# Fitting a minibinder to the strands and loops of a DUF6950 protein

An exposed β-strand poses two chemical problems for a binder. Its backbone offers hydrogen bonds only to a partner in the proper register, and the side chains around it must be accommodated at the same time. On this target, a DUF6950 domain-containing protein from unclassified Caudoviricetes, those side chains mix nonpolar prolines and valines with aromatic rings and charged groups.

Target sequence: MTTLLSRAEIAQAAVDRFNLKPFAWGERDCAQLAKFALMRAGHPNPLKGGKPYRGELGAVRALAFAVQAFGLPKNADLAAVLDAMGLPRIAPAEALPGDIVGLHGPAPFGVALSIAVGNNKALGFAPDPEADGLPRCYVGEMLVEVDGVVAAATAWRVNPCR

The binder is a 69-residue miniprotein that meets the site with a β-sheet and a helix.

Starting binder sequence: SLPRRAVELAQDRARRLNLPPESTARLSPGTEATVVTRYDPDANTVLFWFYYRDPETGDRRVIQIAVKQ

This is the structural model for those sequences.
Amino acid sequence: MTTLLSRAEIAQAAVDRFNLKPFAWGERDCAQLAKFALMRAGHPNPLKGGKPYRGELGAVRALAFAVQAFGLPKNADLAAVLDAMGLPRIAPAEALPGDIVGLHGPAPFGVALSIAVGNNKALGFAPDPEADGLPRCYVGEMLVEVDGVVAAATAWRVNPCR
Amino acid sequence: SLPRRAVELAQDRARRLNLPPESTARLSPGTEATVVTRYDPDANTVLFWFYYRDPETGDRRVIQIAVKQ
Repeated sequence: MTTLLSRAEIAQAAVDRFNLKPFAWGERDCAQLAKFALMRAGHPNPLKGGKPYRGELGAVRALAFAVQAFGLPKNADLAAVLDAMGLPRIAPAEALPGDIVGLHGPAPFGVALSIAVGNNKALGFAPDPEADGLPRCYVGEMLVEVDGVVAAATAWRVNPCR
Repeated sequence: SLPRRAVELAQDRARRLNLPPESTARLSPGTEATVVTRYDPDANTVLFWFYYRDPETGDRRVIQIAVKQ
């Protein structure tokens, strides 16, 4: 592929691969979702080529590997990794298709990464009430600000490059 | 709008002493949502996920609201 993908094509590719799919550490998780969109936009692997992982502990070790590889403090989270890649922070309301939107996420990850898909919607994981709360990927209204309440805490600009 | 209604419900429910982990809510006439509620004690934050079907397309959608305590 020698053609630069548009923002719409990147967002649609992420939807095609992840939407309504169940969560699986190392295959379909927040880091893998962000990695997919970033690399389709021509950016480096945010996990710095760390080895494949399974399970939550494997994901924590993969984060630690990326943190060390970027020269970050030991307590750095995924947000710090994205900053270290040189991605500018933006307001979630400014996110364009293919940009990364940070939702609330548990330690040590700190953020749950999702992909903006336009119209103030983002593609990201949420608990599936029909699967005992195990996560599934959804398109949702994650960029809405109502009376000073914003679903997303932050976002990163991902300009397509190649 | 559905997101405005979800915010109102989340803010109201976050003030309650008892937060059932799963419940239902009406986002608009004709749009019922399943609601998942979780508390993150490290961030002192209540998380709500509202699951519904888009009335125009039938697609499964979610609205996530975080209410810091």

All structures and binding outcomes here are computed by a model, and none is measured in an experiment. Each candidate carries one or two swaps and is compared with the reference, the best design up to that point.

## P3A

Predicted affinity is essentially unchanged by P3A. In the binder's first helix, proline rests against target E141, whereas alanine meets target V144. One small contact replaces another, and the starting design remains the reference.

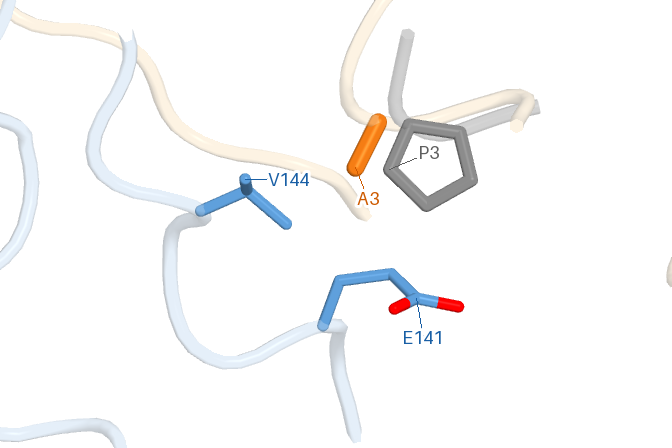
The P3A swap is shown with the old side chain in gray, the new one in orange, and target E141 and V144 in blue. The close-ups each come from a single predicted structure, whose polar contacts are dashed; the description keeps to bonds found in a majority of the models.

## Q64S

The Q64S candidate ranks level with the reference and is set aside. On the binder's fourth strand, glutamine only grazes target L103, H104 and A151, and serine is similarly loose against E141, M142 and A151. Binder V62 loses its backbone hydrogen bond to target V139 without an evident cost.

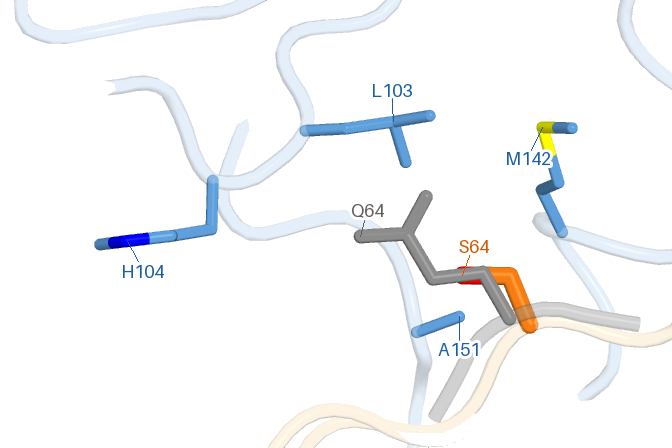
Q64S is shown with target L103, H104, M142 and A151.

## E22D/V67I

With E22D/V67I, predicted affinity increases. On the binder's first strand, the shorter aspartate gives up a faint contact with target P129. On the fourth, valine has no stable partner, but isoleucine reaches target V149. Its extra carbon plausibly buries more nonpolar surface, although this candidate alone cannot separate the two swaps. Both enter the new reference.

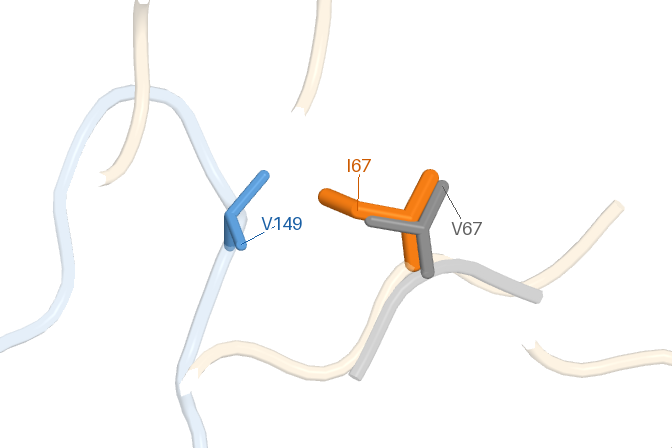
V67I is shown beside target V149.

## R4S

The predicted effect of R4S is neutral. The arginine, in the binder's first helix, lies against target V146 and forms a salt bridge with D147, and serine keeps neither interaction. Ion pairs open to water often contribute little, which may explain the tolerance. The reference keeps R4.

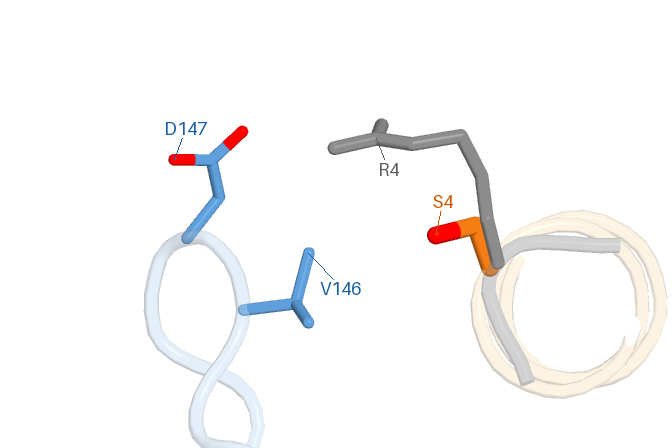
R4S appears with target V146 and D147.

## D40E

D40E brings neither a predicted gain nor a loss, so D40 stays. Aspartate on the binder's second strand sits against target H104 and hydrogen-bonds to it, while the longer glutamate merely brushes P106. Binder L47 also leaves H104 as binder A66 comes into contact with it, perhaps compensating in part.

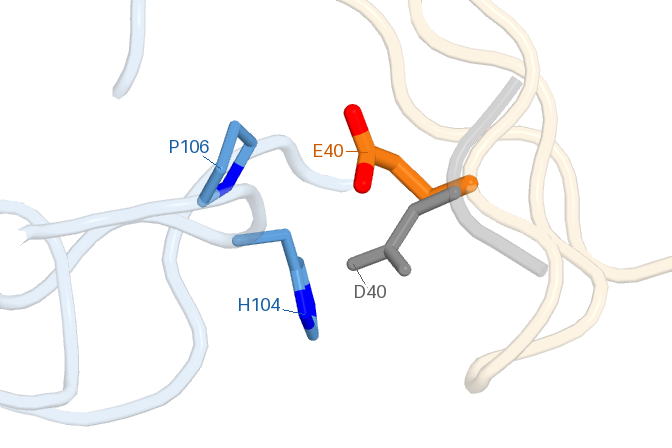
D40E is drawn with target H104 and P106.

## R60F

R60F leaves the ranking about where it is. Arginine on the binder's fourth strand touches target L20 but lies near the positive charge of target R136. Phenylalanine removes that pairing and settles against target Y138. However, binder R61 now approaches target K121, so one repulsion may simply replace another. The swap is not kept.

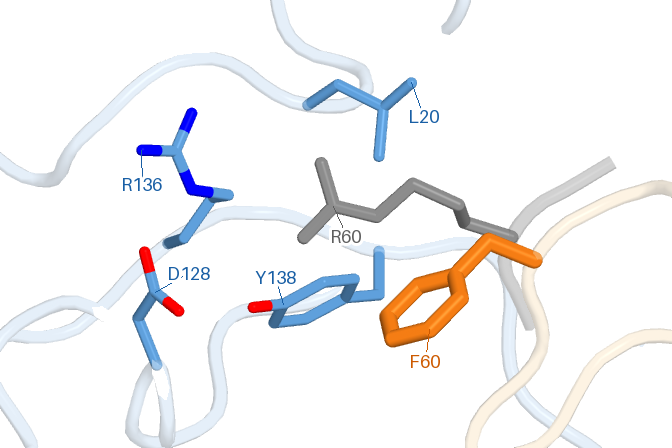
R60F is shown among target L20, D128, R136 and Y138.

## Y51H

Y51H gives a predicted gain and joins the reference. Tyrosine on the binder's third strand contacts target A126, P129 and Y138 and hydrogen-bonds to the backbone of P127. Histidine preserves all of this except the A126 contact. Binder R60 also gains a salt bridge to target D128 and a hydrogen bond to Y138, while binder I63 loses contact with target E141. A reasonable inference is that the smaller ring still satisfies the target backbone while leaving R60 room to find polar partners.

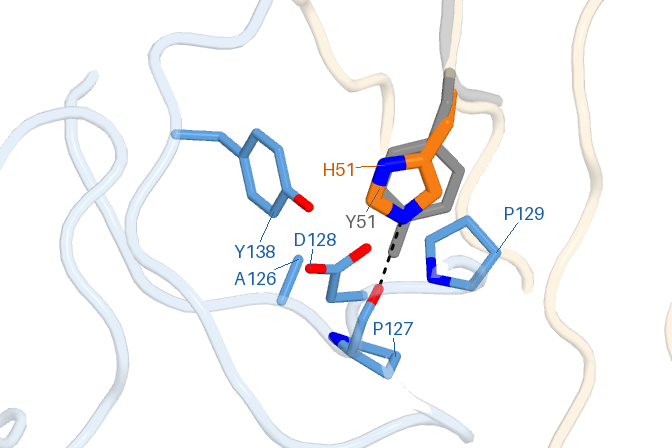
Y51H appears with target A126, P127, D128, P129 and Y138.

## L47D

Predicted affinity holds steady with L47D. On the binder's third strand, leucine's nonpolar contact with target H104 becomes a hydrogen bond from aspartate. Binder A66 gains a backbone hydrogen bond with target V150, but the binder helix loses contacts with target V146, D147 and V149. These changes may offset one another, and L47 is retained.

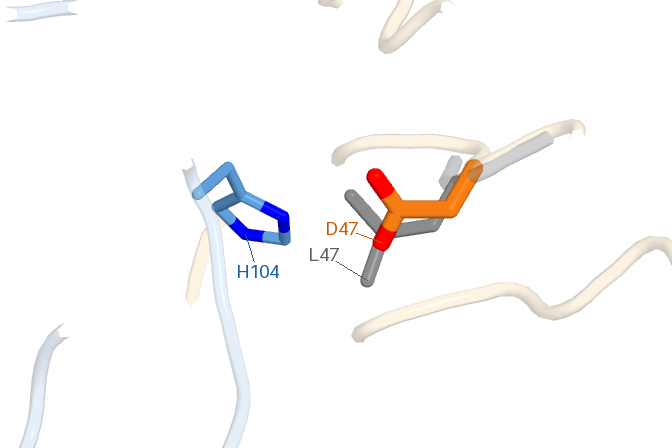
L47D is shown beside target H104.

## V7M/W49L

V7M/W49L brings a large predicted loss, and the pair is dropped. Valine in the binder helix fits against target V146 and V149, whereas methionine finds no lasting contact. On the third strand, tryptophan spans target A126 and P127, but leucine reaches only P127. Binder R4 also loses target V146 and D147, and binder T45 loses H104. Thinner packing in two separate patches is a likely cause, but the share of each swap is unknown.

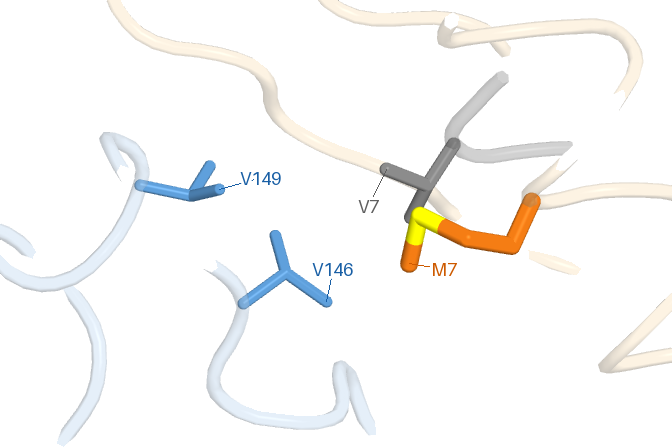
V7M is drawn with target V146 and V149.

## D22E

The D22E candidate ranks higher and becomes the reference. It restores the starting glutamate on the binder's first strand, which skims target P129 where aspartate has no steady partner. So faint a contact does not readily explain the gain. The result does suggest that V67I drives the earlier paired improvement, with the caveat that binder position 51 has since changed.

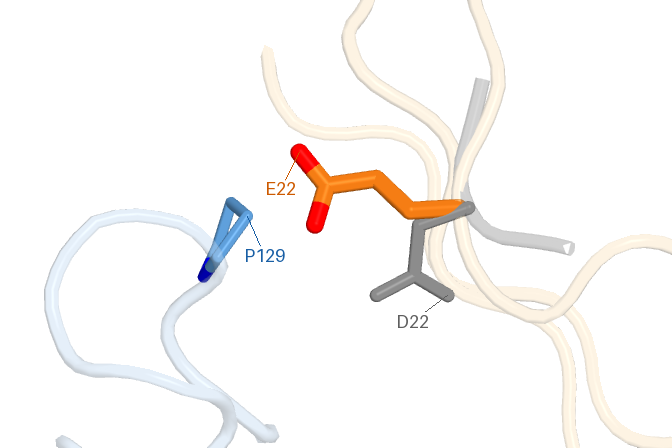
D22E appears beside target P129.

## V36F/A43H

With V36F/A43H, predicted affinity decreases sharply. Valine on the binder's second strand contacts target P127 and P129, and phenylalanine extends that footprint to D128 and G133. In a binder loop, A43H trades a glancing contact with target H104 for one with G105. The phenyl ring may crowd the target's proline-bearing segment, though the histidine cannot be excluded as a cause. Neither swap is carried forward.

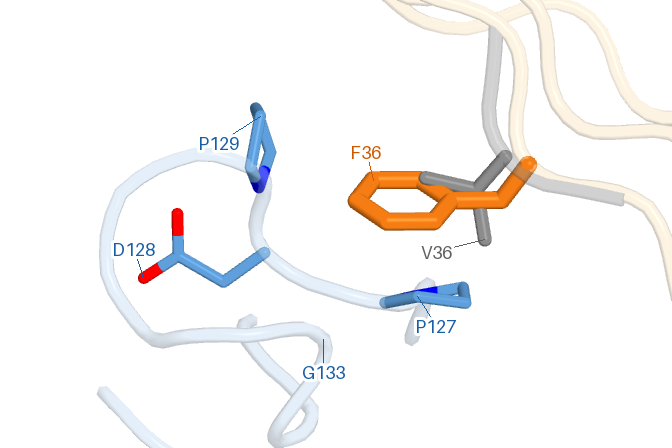
V36F is shown among target P127, D128, P129 and G133.

## E22I

E22I has no appreciable predicted effect. Isoleucine on the binder's first strand makes fuller contact with target P129 than glutamate does. Binder T34, V36 and H51 already lie against this proline, so further coverage may add little. E22 stays in the reference.

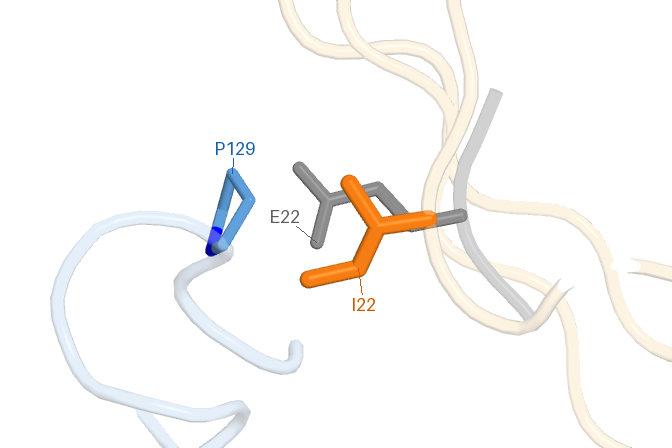
E22I is drawn beside target P129.

## A43S

A43S hardly moves the ranking, and alanine is retained. Serine turns the binder loop's slight contact with target H104 into a hydrogen bond. Because both groups could otherwise bond to water, the net benefit may be negligible.

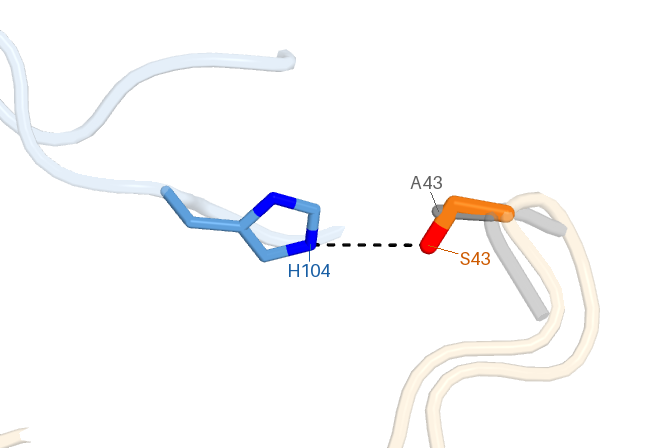
A43S appears with target H104.

## R61I

For R61I, the predicted effect is negative. Arginine on the binder's fourth strand lies against target V139, while isoleucine makes only marginal contacts with K121, V139, G140 and E141. Arginine has a long, flexible hydrocarbon stem, which may reach a surface that a shorter, branched side chain covers poorly. The reference keeps R61.

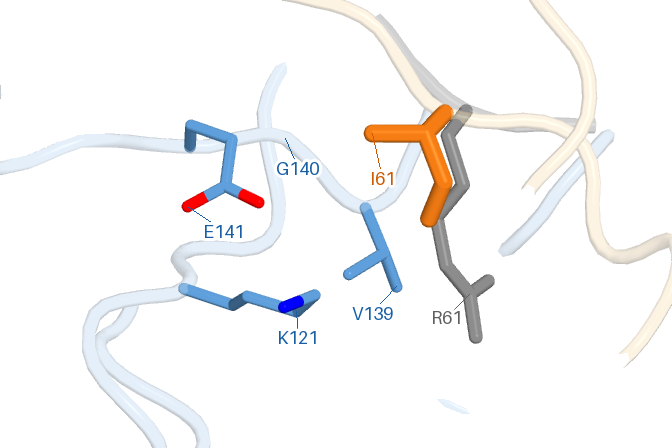
R61I is shown with target K121, V139, G140 and E141.

## V7W/H51V

V7W/H51V ranks far lower than the reference and is discarded. Tryptophan in the binder helix still contacts target V146 and V149. On the third strand, valine keeps target P129 but loses Y138 and cannot supply the side-chain hydrogen bond to the P127 backbone. Binder R60 also shifts, leaving target L20 and gaining a salt bridge with E130 and packing against Y138. The missing hydrogen bond is a plausible cause, but tryptophan's bulk could contribute too.

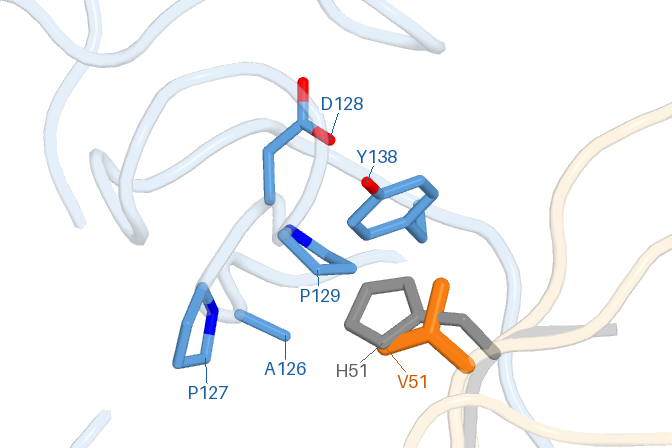
H51V is drawn among target A126, P127, D128, P129 and Y138.

## L47Q

L47Q leaves predicted affinity much the same and is not adopted. Leucine on the binder's third strand leans on target H104, whereas glutamine has no persistent partner on the target. Together with the neutral result for aspartate, this suggests that the leucine contact contributes little.

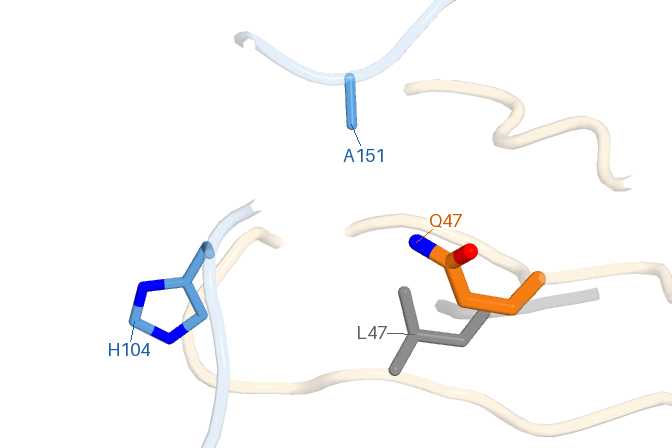
L47Q appears with target H104 and A151.

## T34M/Q64L

T34M/Q64L produces a predicted loss, so the reference stands. Methionine on the binder's second strand contacts target P129, as threonine does. On the fourth strand, leucine firms up glutamine's loose contacts with target L103 and A151 and adds a backbone hydrogen bond with E141. These apparently favorable contacts do not explain the outcome, and neither swap is tested alone.

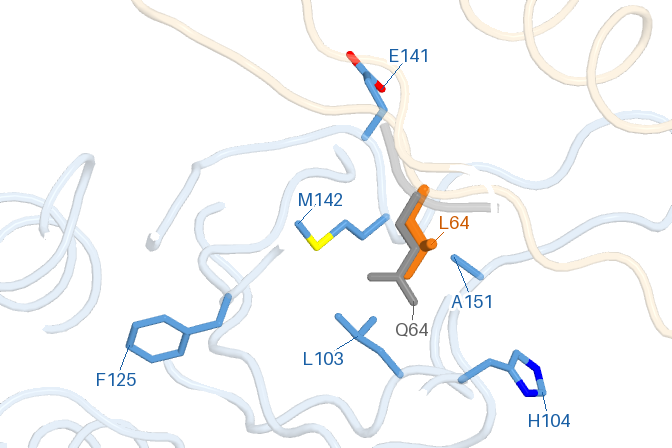
Q64L is shown among target L103, H104, F125, E141, M142 and A151.

## The final reference: Y51H/V67I

The best design of the series differs from the start by Y51H/V67I. It ranks far higher than the starting design, and its interface is predicted with confidence.

Final binder sequence: SLPRRAVELAQDRARRLNLPPESTARLSPGTEATVVTRYDPDANTVLFWFHYRDPETGDRRVIQIAIKQ

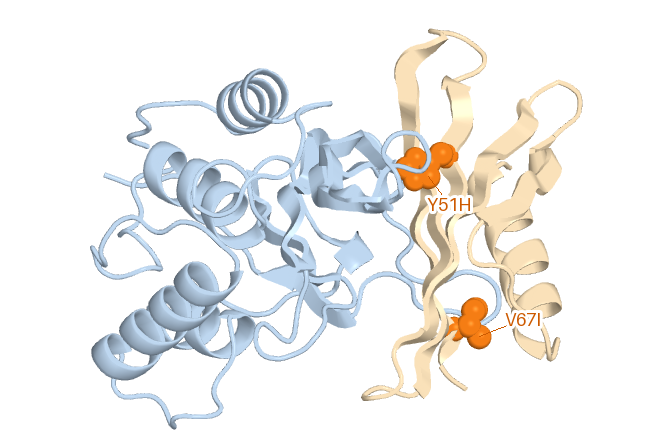
The whole complex shows the target in pale blue and the binder in pale orange, with the side chains changed by Y51H/V67I as orange spheres.

## What this target wants from a binder

The predictions favor a sheet that covers target A126, P127, P129 and Y138, with binder V62 making backbone hydrogen bonds to target V139 and E141. Binder position 51 does best with a compact ring that can hydrogen-bond to the target P127 backbone, and histidine ranks above tyrosine. Nearby, the best design keeps a broad aromatic at binder W49, a small nonpolar side chain at V36, and the long stem of R61 against target V139. Binder V7 and I67 supply branched aliphatic side chains to a second patch, target V146 and V149. At binder position 22, glutamate ranks above aspartate and about level with isoleucine.

The predictions disfavor R61I and the pairs V7M/W49L, V7W/H51V, V36F/A43H and T34M/Q64L. Each pair enlarges a small side chain at binder position 7, 34 or 36, which argues for caution with bulk there, although no such swap is isolated. Binder positions 3, 4, 40, 43, 47, 60 and 64 tolerate the single swaps tried, and new hydrogen bonds to target H104 bring no predicted gain.